# Substitutions in an antibody Fv directed at a DUF3892 domain-containing protein

A helix-borne methionine, contacted by a tryptophan, an asparagine and a phenylalanine of the starting antibody, distinguished this site on a DUF3892 domain-containing protein from Pasteurellaceae. All structures and binding outcomes described here came from computation, not experiment.

Target sequence: MRTVKQLIREAMMEEEMNKPDIYIYKVKYDDNNAIARLKVKFTKPSLSKEFDLSRDLIVSMLNTGKLSIKTRIYKNGKWIDGDDVSLYGDKFITTDGNGKKTDNLGNLPKF

Starting Fv: VH: QVQLVQSGAEVKKPGASVKVSCKASGYNISYSNLNWMRQAPGQGLEWMGWINKAFEAEKYADKFQGRVTFTLDTSISTAYMELSRLRSDDTAVYYCARYSARTRGALDYWGQGTLVTVSS VL: DVVMTQSPLSLPVTLGQPASISCRSSQSLLTSDGKSLLHWYLQKPGQSPQLLIYKGSHRFSGVPDRFSGSGSGTDFTLKISRVEAEDVGVYYCMQGLKIPDTFGQGTKLEIK

This is the structural model for those sequences.
């Protein structure tokens, strides 16, 4: 069984059919409305089981400049790709290209 | 402001090794993929590989596999490229540059370059 | 390896006139979201390369709007609407889709 760290390294080493490397499905916020945890799936070699990852790990993955992350949402009976996930100020996780110094992944389900 | 500052020029004999440093400021060097390129006199750019300290990962272009090592000392925000068993055709300007988080593999900031001359 | 081919390799231009540089890749650089991982750099005389255009058409911060990129898949073009003296140097395209990253041969732009 591959560890999360192995899956990240493999994503960094491989180019796959132009798909995102990671999908984010759900978010958990702390008492200060900052993102604390995220539910994700890796896309390679195929769609993985769900993993519960820390905020800091997602920030580290985005900082590589190599990995592509999108939200994924369930709409009208099917899963569709959401928005690209990026960093504002090297640390705030956002789908808002003109973001503020705050985390923002839109209306993803909470857990 | 992001800045990458490299060590000074070096003159080496064939068979020796060289270690070039690249000091980062304005961001956390351990999180990005830091790339190394070289440019022989009058020639184009050649990618040598990258290192990412946070994920303990490195990639070397096949041409350099076995002769090049990338390391990173986070305490002084400095990356190193060491090339061994130098040959005269390793004479080049060596550059460090980082991938940008938003550009998916574009090299947004480059060091100033380090000339390494290999001659008898 | 993805081969990147630039033309022309030498481009003498009259000051104030437009310039156009072509880059062709041996494989498609298109991703599933419709963007191409093709980047353009300028290396001015005696300097390190600097990023101009990323993902085919996006200007990097601080790059004048006289620079534009177009194309998709395998065929890409960098255009300068009005060449200025500071634009002299060697232009490189680079693909970032497949390992190893590869550069074109360079296009030397000169004022004639």
């Amino acid at each position: 069984m591959r560890t999360v760290k192995q899956l990240i390294r493999e994503a960094m080493m491989e180019e796959e059919m132009n798909k995102p490397d990671i999908y984010i499905y759900k978010v958990k916020y702390d008492d200060n409305n900052a993102i604390a945890r995220l539910k994700v799936k890796f896309t390679k070699p195929s769609l993985s089981k769900e993993f519960d990852l820390s905020r800091d790990l997602i920030v580290s993955m985005l900082n590589t400049g190599k990995l592509s992350i999108k939200t994924r949402i369930y709409k009208n009976g099917k899963w569709i790709d959401g928005d690209d996930v990026s960093l504002y100020g090297d640390k705030f996780i956002t789908t808002d290209g003109n973001g503020k110094k705050t985390d923002n992944l839109g209306n993803l389900p909470k857990f | 402001q992001v800045q990458l500052v490299q060590s000074g020029a070096e003159v080496k004999k064939p068979g020796a090794s060289v270690k070039v440093s690249c000091k980062a400021s304005g961001y956390n060097i351990s999180y990005s993929n830091l790339n190394w390129m070289r440019q022989a006199p009058g020639q184009g750019l050649e990618w040598m590989g990258w290192i990412n300290k946070a994920f303990e990962a490195e990639k070397y272009a096949d041409k350099f596999q076995g002769r090049v090592t990338f390391t990173l000392d986070t305490s002084i925000s400095t990356a190193y490229m060491e090339l061994s068993r130098l040959r005269s055709d390793d004479t080049a300007v060596y550059y460090c540059a980082r991938y940008s988080a938003r550009t998916r593999g574009a090299l947004d900031y480059w060091g100033q370059g380090t000339l390494v001359t290999v001659s008898s | 390896d993805v081969v990147m081919t630039q033309s022309p390799l030498s481009l003498p231009v009259t000051l104030g006139q437009p310039a156009s540089i072509s880059c062709r890749s041996s494989q498609s650089l298109l991703t599933s979201d419709g963007k191409s991982l093709l980047h353009w750099y300028l290396q001015k005389p005696g300097q390190s390369p600097q990023l101009l255009i990323y993902k085919g058409s996006h200007r990097f911060s601080g790059v004048p709007d006289r620079f534009s990129g177009s194309g998709s898949g395998t065929d890409f073009t960098l255009k300068i609407s009005r060449v200025e003296a500071e634009d002299v140097g060697v232009y490189y395209c680079m693909q970032g889709l497949k390992i190893p990253d590869t550069f074109g041969q360079g296009t030397k732009l000169e004022i004639k």

Numbering is sequential along each chain. Each variant was built on and compared with the baseline, the best design up to that point.

## Heavy-chain N52Y/F55W

Following N52Y/F55W, predicted binding was greatly reduced. Both original residues contacted target M12, and F55 also lay against target I8, L57, S60, M61 and T64. The variant could not be placed reliably. Larger rings may have crowded this partly hydrophobic patch, although neither substitution was tested alone.

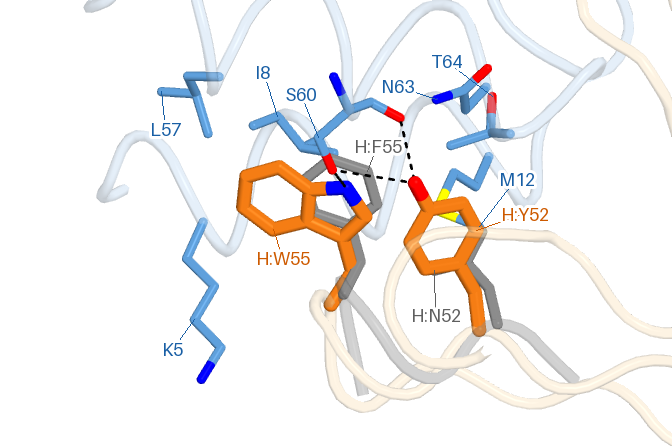
Heavy-chain N52Y/F55W, with old side chains gray, new ones orange and target residues, including I8, M12 and T64, blue. The close-ups each come from a single predicted structure, whose polar contacts are dashed; the description keeps to bonds found in a majority of the models.

## Heavy-chain S32T/N33H/A101W and light-chain K98H

Predicted affinity after these substitutions stood far below the baseline's. Heavy-chain N33 had rested against target T64 and shared a backbone hydrogen bond with it, whereas the other positions made marginal contact. No dependable binding mode emerged, leaving the cause unresolved.

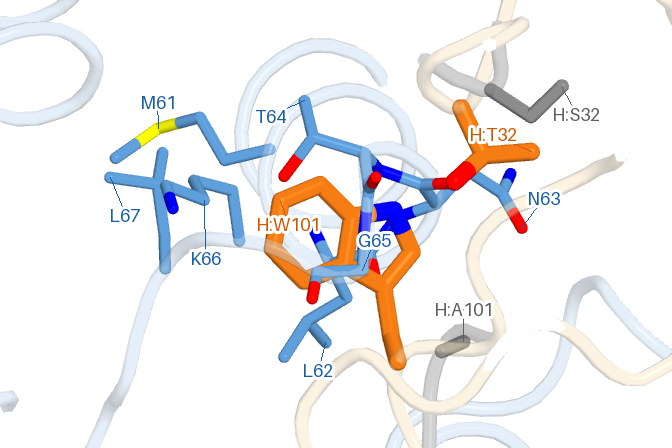
Heavy-chain S32T/A101W, overlaid on the earlier pose near target L62, N63, T64 and G65.

## Heavy-chain N33F

With N33F alone, modelled binding deteriorated sharply. The complex became uncertain, suggesting that a bulky ring could not fit where the CDR-H1 backbone approached target T64.

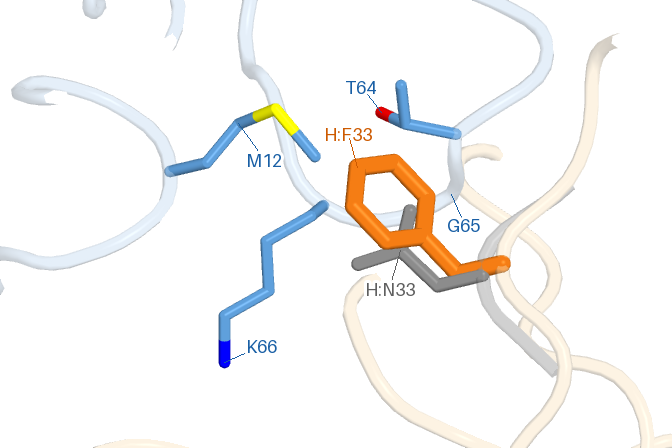
Heavy-chain N33F, overlaid on the earlier pose near target M12, T64 and G65.

## Heavy-chain G105N

G105N was predicted to give a better binder and was carried forward. The glycine's backbone hydrogen bond to target G65 gave way to glancing contact with target G65 and K66, while light-chain D33 settled against target D84. These changes did not readily explain the gain.

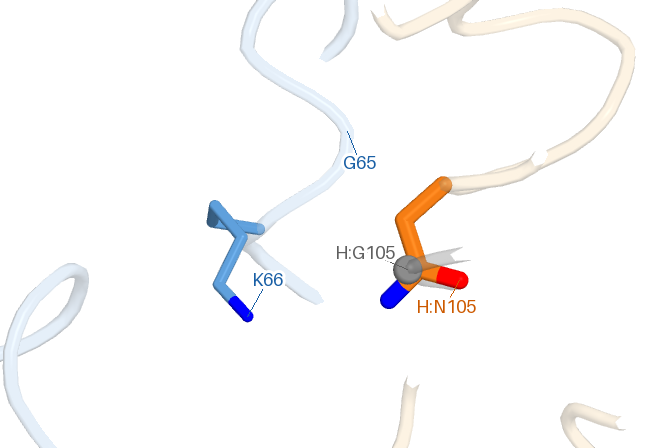
Heavy-chain G105N beside target G65 and K66.

## Heavy-chain E56W and light-chain S32Y

The E56W/S32Y variant had lower computed affinity than the baseline. Heavy-chain W56 lay against target K5. Light-chain Y32 reached beyond target N18 and K19 to P20, S68 and K70 and hydrogen-bonded to D84. Added contact may have been outweighed by removing an acid near target K5 and R9, or by lost packing elsewhere, including heavy-chain A101 against target N63.

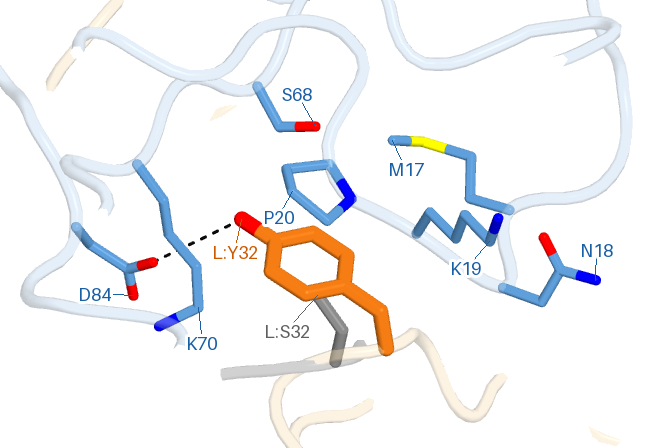
Light-chain S32Y among target N18, K19, K70 and D84.

## Heavy-chain Y31N/R104P

With Y31N/R104P, engagement was expected to be enhanced, and both were retained. N31 met target N63 more closely than the tyrosine had. P104 gave up arginine's salt bridge to target E16 but kept contact with target S68 and added M17. Light-chain L37 also reached M17, and light-chain D33 paired with target K70. Proline's compact, nonpolar ring may have suited the methionine, but its contribution was not isolated.

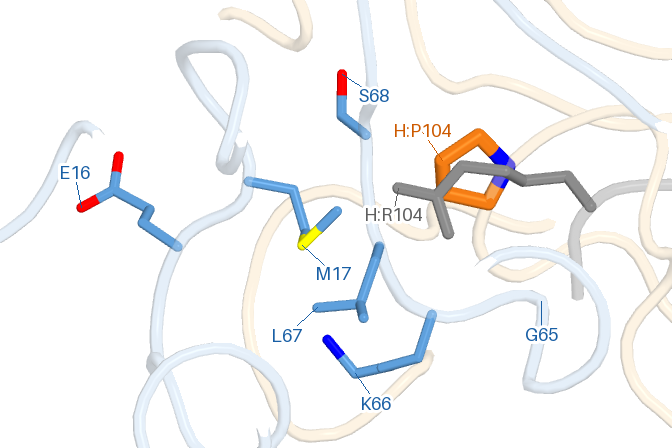
Heavy-chain R104P near target E16, M17 and S68.

## Heavy-chain A54V/R98L and light-chain L37D/I99L

Following these substitutions, predicted binding fell steeply, and no reliable complex was obtained. Light-chain L37 had contacted target M17, and light-chain I99 target E15. Placing a charge beside methionine was one of several possible causes.

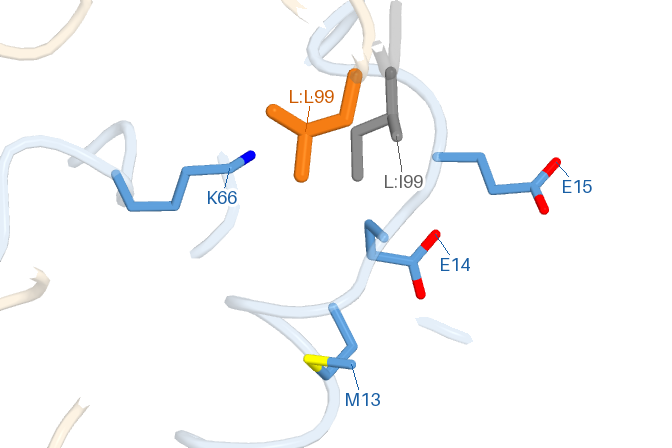
Light-chain I99L, overlaid on the earlier pose near target M13, E14 and E15.

## Heavy-chain Y99S

Modelled affinity after Y99S lay far below the baseline's. Tyrosine had rested against target G65 and K66, which serine only grazed. Heavy-chain N31 and W50 lost packing against target N63 and M13, respectively, and heavy-chain N33 lost its backbone bond to target T64. The ring therefore appeared to support neighbouring contacts too.

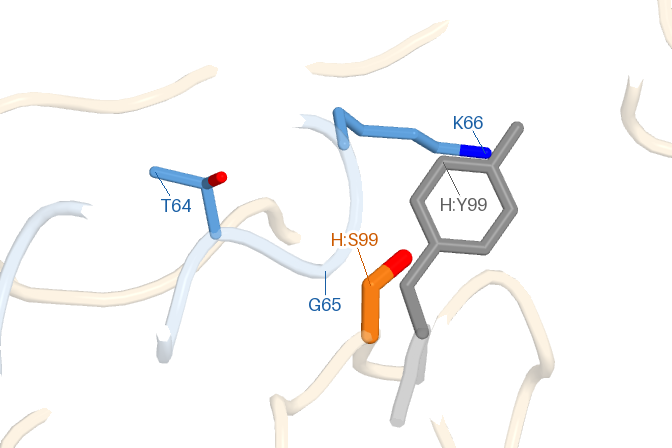
Heavy-chain Y99S beside target T64, G65 and K66.

## Heavy-chain S100R and light-chain S32T/L37S/I99L

With this combination, computed binding deteriorated severely. The original light-chain residues had contacted target E15, M17, N18 and K19, so the hold on that loop may have been disturbed. The variant's placement was too uncertain to tell.

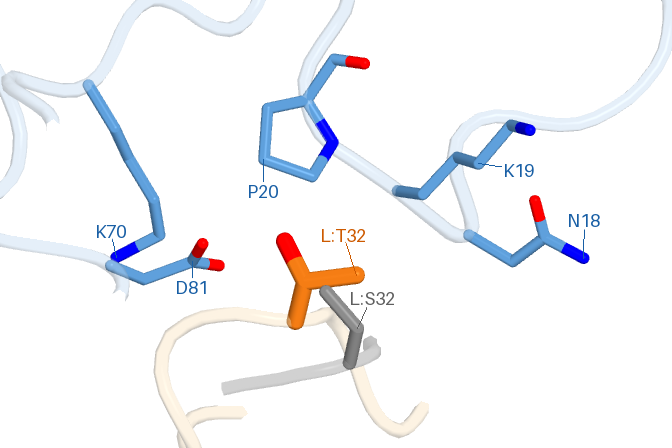
Light-chain S32T, overlaid on the earlier pose near target N18, K19 and P20.

## Heavy-chain A57L and light-chain D33S/L37Y/L97Y

This set was predicted to give a better binder and became the baseline. Heavy-chain L57 packed against target R9, M12 and M13, a surface alanine had scarcely reached. Both light-chain tyrosines preserved contact with target M17, while Y37 added a hydrogen bond to target S68 and Y97 reached target E16. Light-chain S33 lost the salt bridge to target K70 but removed a like charge near target D84. Fuller packing plausibly helped, although no single substitution could be credited.

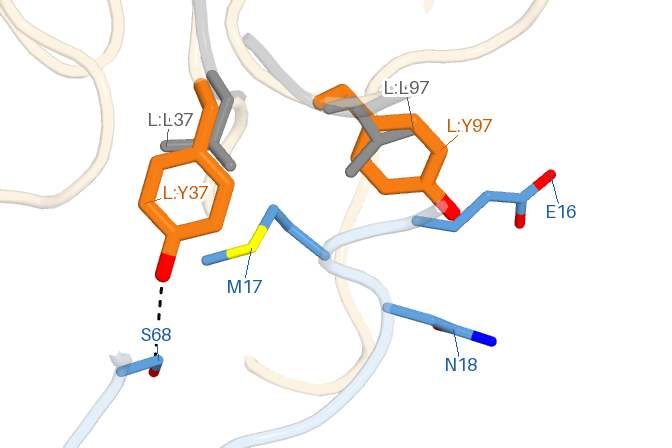
Light-chain L37Y/L97Y around target E16, M17, N18 and S68.

## Heavy-chain F55Q

The F55Q variant had much lower predicted affinity than the baseline. Phenylalanine had contacted target I8, M12 and L57, and without it no convincing complex formed. Polar glutamine was presumably a poor match for these nonpolar side chains.

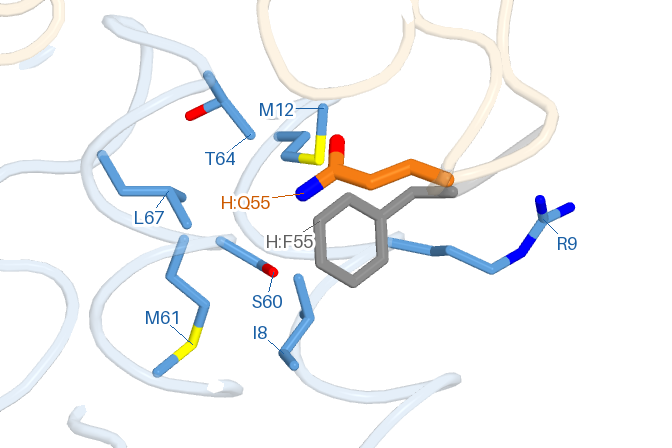
Heavy-chain F55Q, overlaid on the earlier pose near target I8, M12 and S60.

## Light-chain H58N/I99Y

With H58N/I99Y, engagement was expected to be roughly preserved, and neither was retained. Position 58 made no persistent contact in either form. Y99 kept the backbone bond to target E15, hydrogen-bonded to the backbone of target M12 and reached target M13, E14 and K66. Broader contact thus brought no evident net benefit.

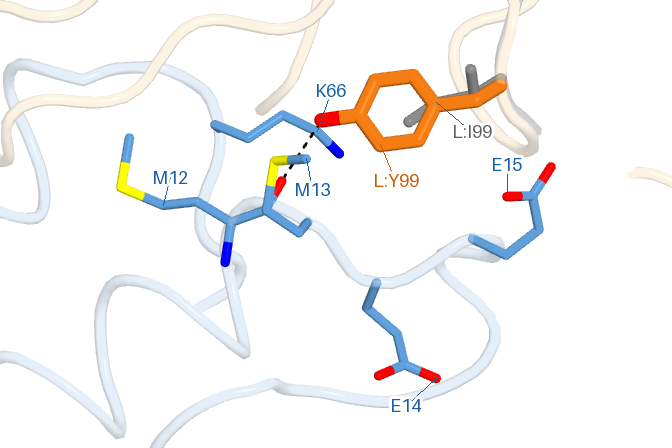
Light-chain I99Y among target M12, M13, E15 and K66.

## Light-chain K35T

Following K35T, predicted binding was essentially unaltered, and the baseline was kept. The salt bridge to target D84 disappeared, suggesting that it had contributed little.

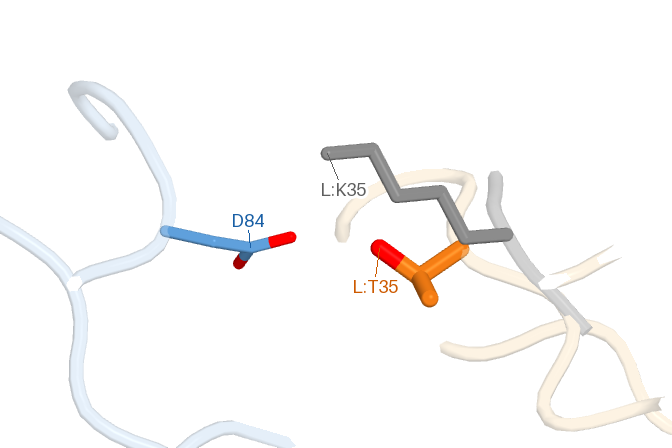
Light-chain K35T beside target D84.

## Heavy-chain P104L and light-chain K98H

Computed affinity after P104L/K98H stood far below the baseline's. Heavy-chain P104 had contacted target M17 and S68, and light-chain K98 had formed a salt bridge with target E16. The variant lacked a well-defined orientation. Lost loop rigidity, lost charge pairing or both could have been responsible.

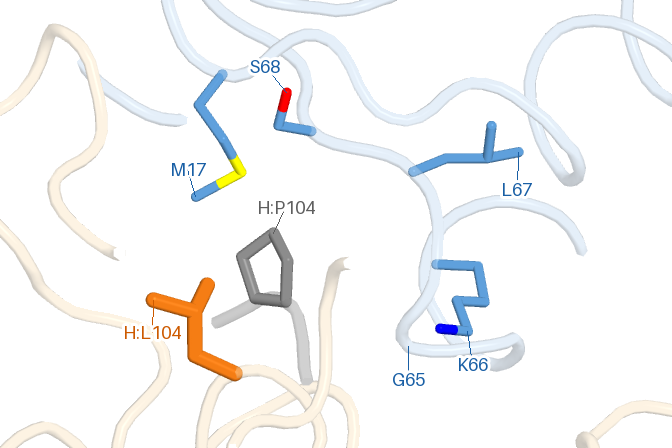
Heavy-chain P104L, overlaid on the earlier pose near target M17 and S68.

## Heavy-chain L57I/Y99S/P104Y and light-chain Y37I

With these substitutions, modelled binding deteriorated markedly. Heavy-chain I57 still met target R9, M12 and M13, but the other substituted positions lost steady contact. Y99S, already damaging alone, probably contributed.

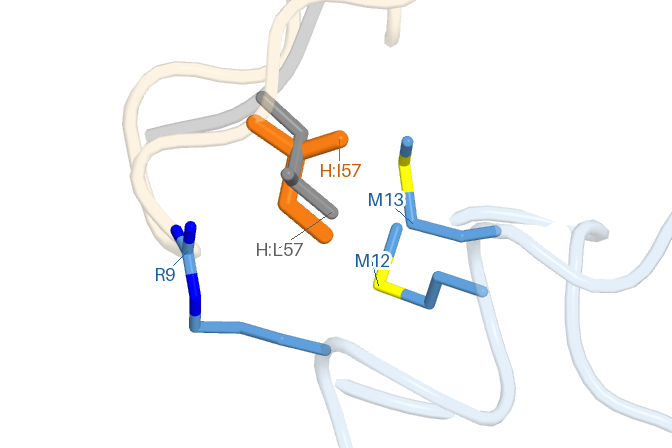
Heavy-chain L57I beside target R9, M12 and M13.

## Final design and target preferences

The best design combined heavy-chain Y31N/A57L/R104P/G105N with light-chain D33S/L37Y/L97Y. It was predicted to bind far better than the starting Fv, with a confidently modelled interface.

Final Fv: VH: QVQLVQSGAEVKKPGASVKVSCKASGYNISNSNLNWMRQAPGQGLEWMGWINKAFELEKYADKFQGRVTFTLDTSISTAYMELSRLRSDDTAVYYCARYSARTPNALDYWGQGTLVTVSS VL: DVVMTQSPLSLPVTLGQPASISCRSSQSLLTSSGKSYLHWYLQKPGQSPQLLIYKGSHRFSGVPDRFSGSGSGTDFTLKISRVEAEDVGVYYCMQGYKIPDTFGQGTKLEIK

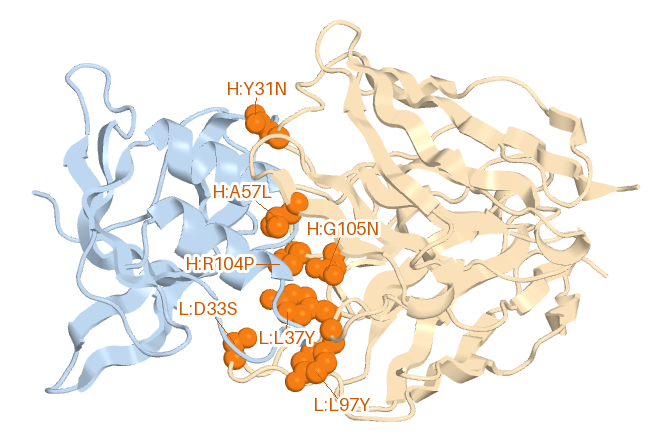
The final complex, with the target pale blue, the binder pale orange and side chains differing from the start as orange spheres.

The predictions favored hydrophobic coverage of target I8, M12 and M13, supplied by heavy-chain W50, F55 and L57. Along target T64 to K66, they favored a compact asparagine at heavy-chain 33, tyrosine at 99 and asparagine at 105, whose backbone bonded to target G65 in the final model. Around target M17, they favored heavy-chain P104 with light-chain Y37 and Y97, although this evidence came only from combined substitutions.

They most clearly disfavored a bulky ring at heavy-chain 33 and polar, non-aromatic replacements for heavy-chain F55 or Y99. The salt bridge from light-chain K35 appeared dispensable, and variants with broader contact at light-chain 32 or 99 offered no predicted advantage.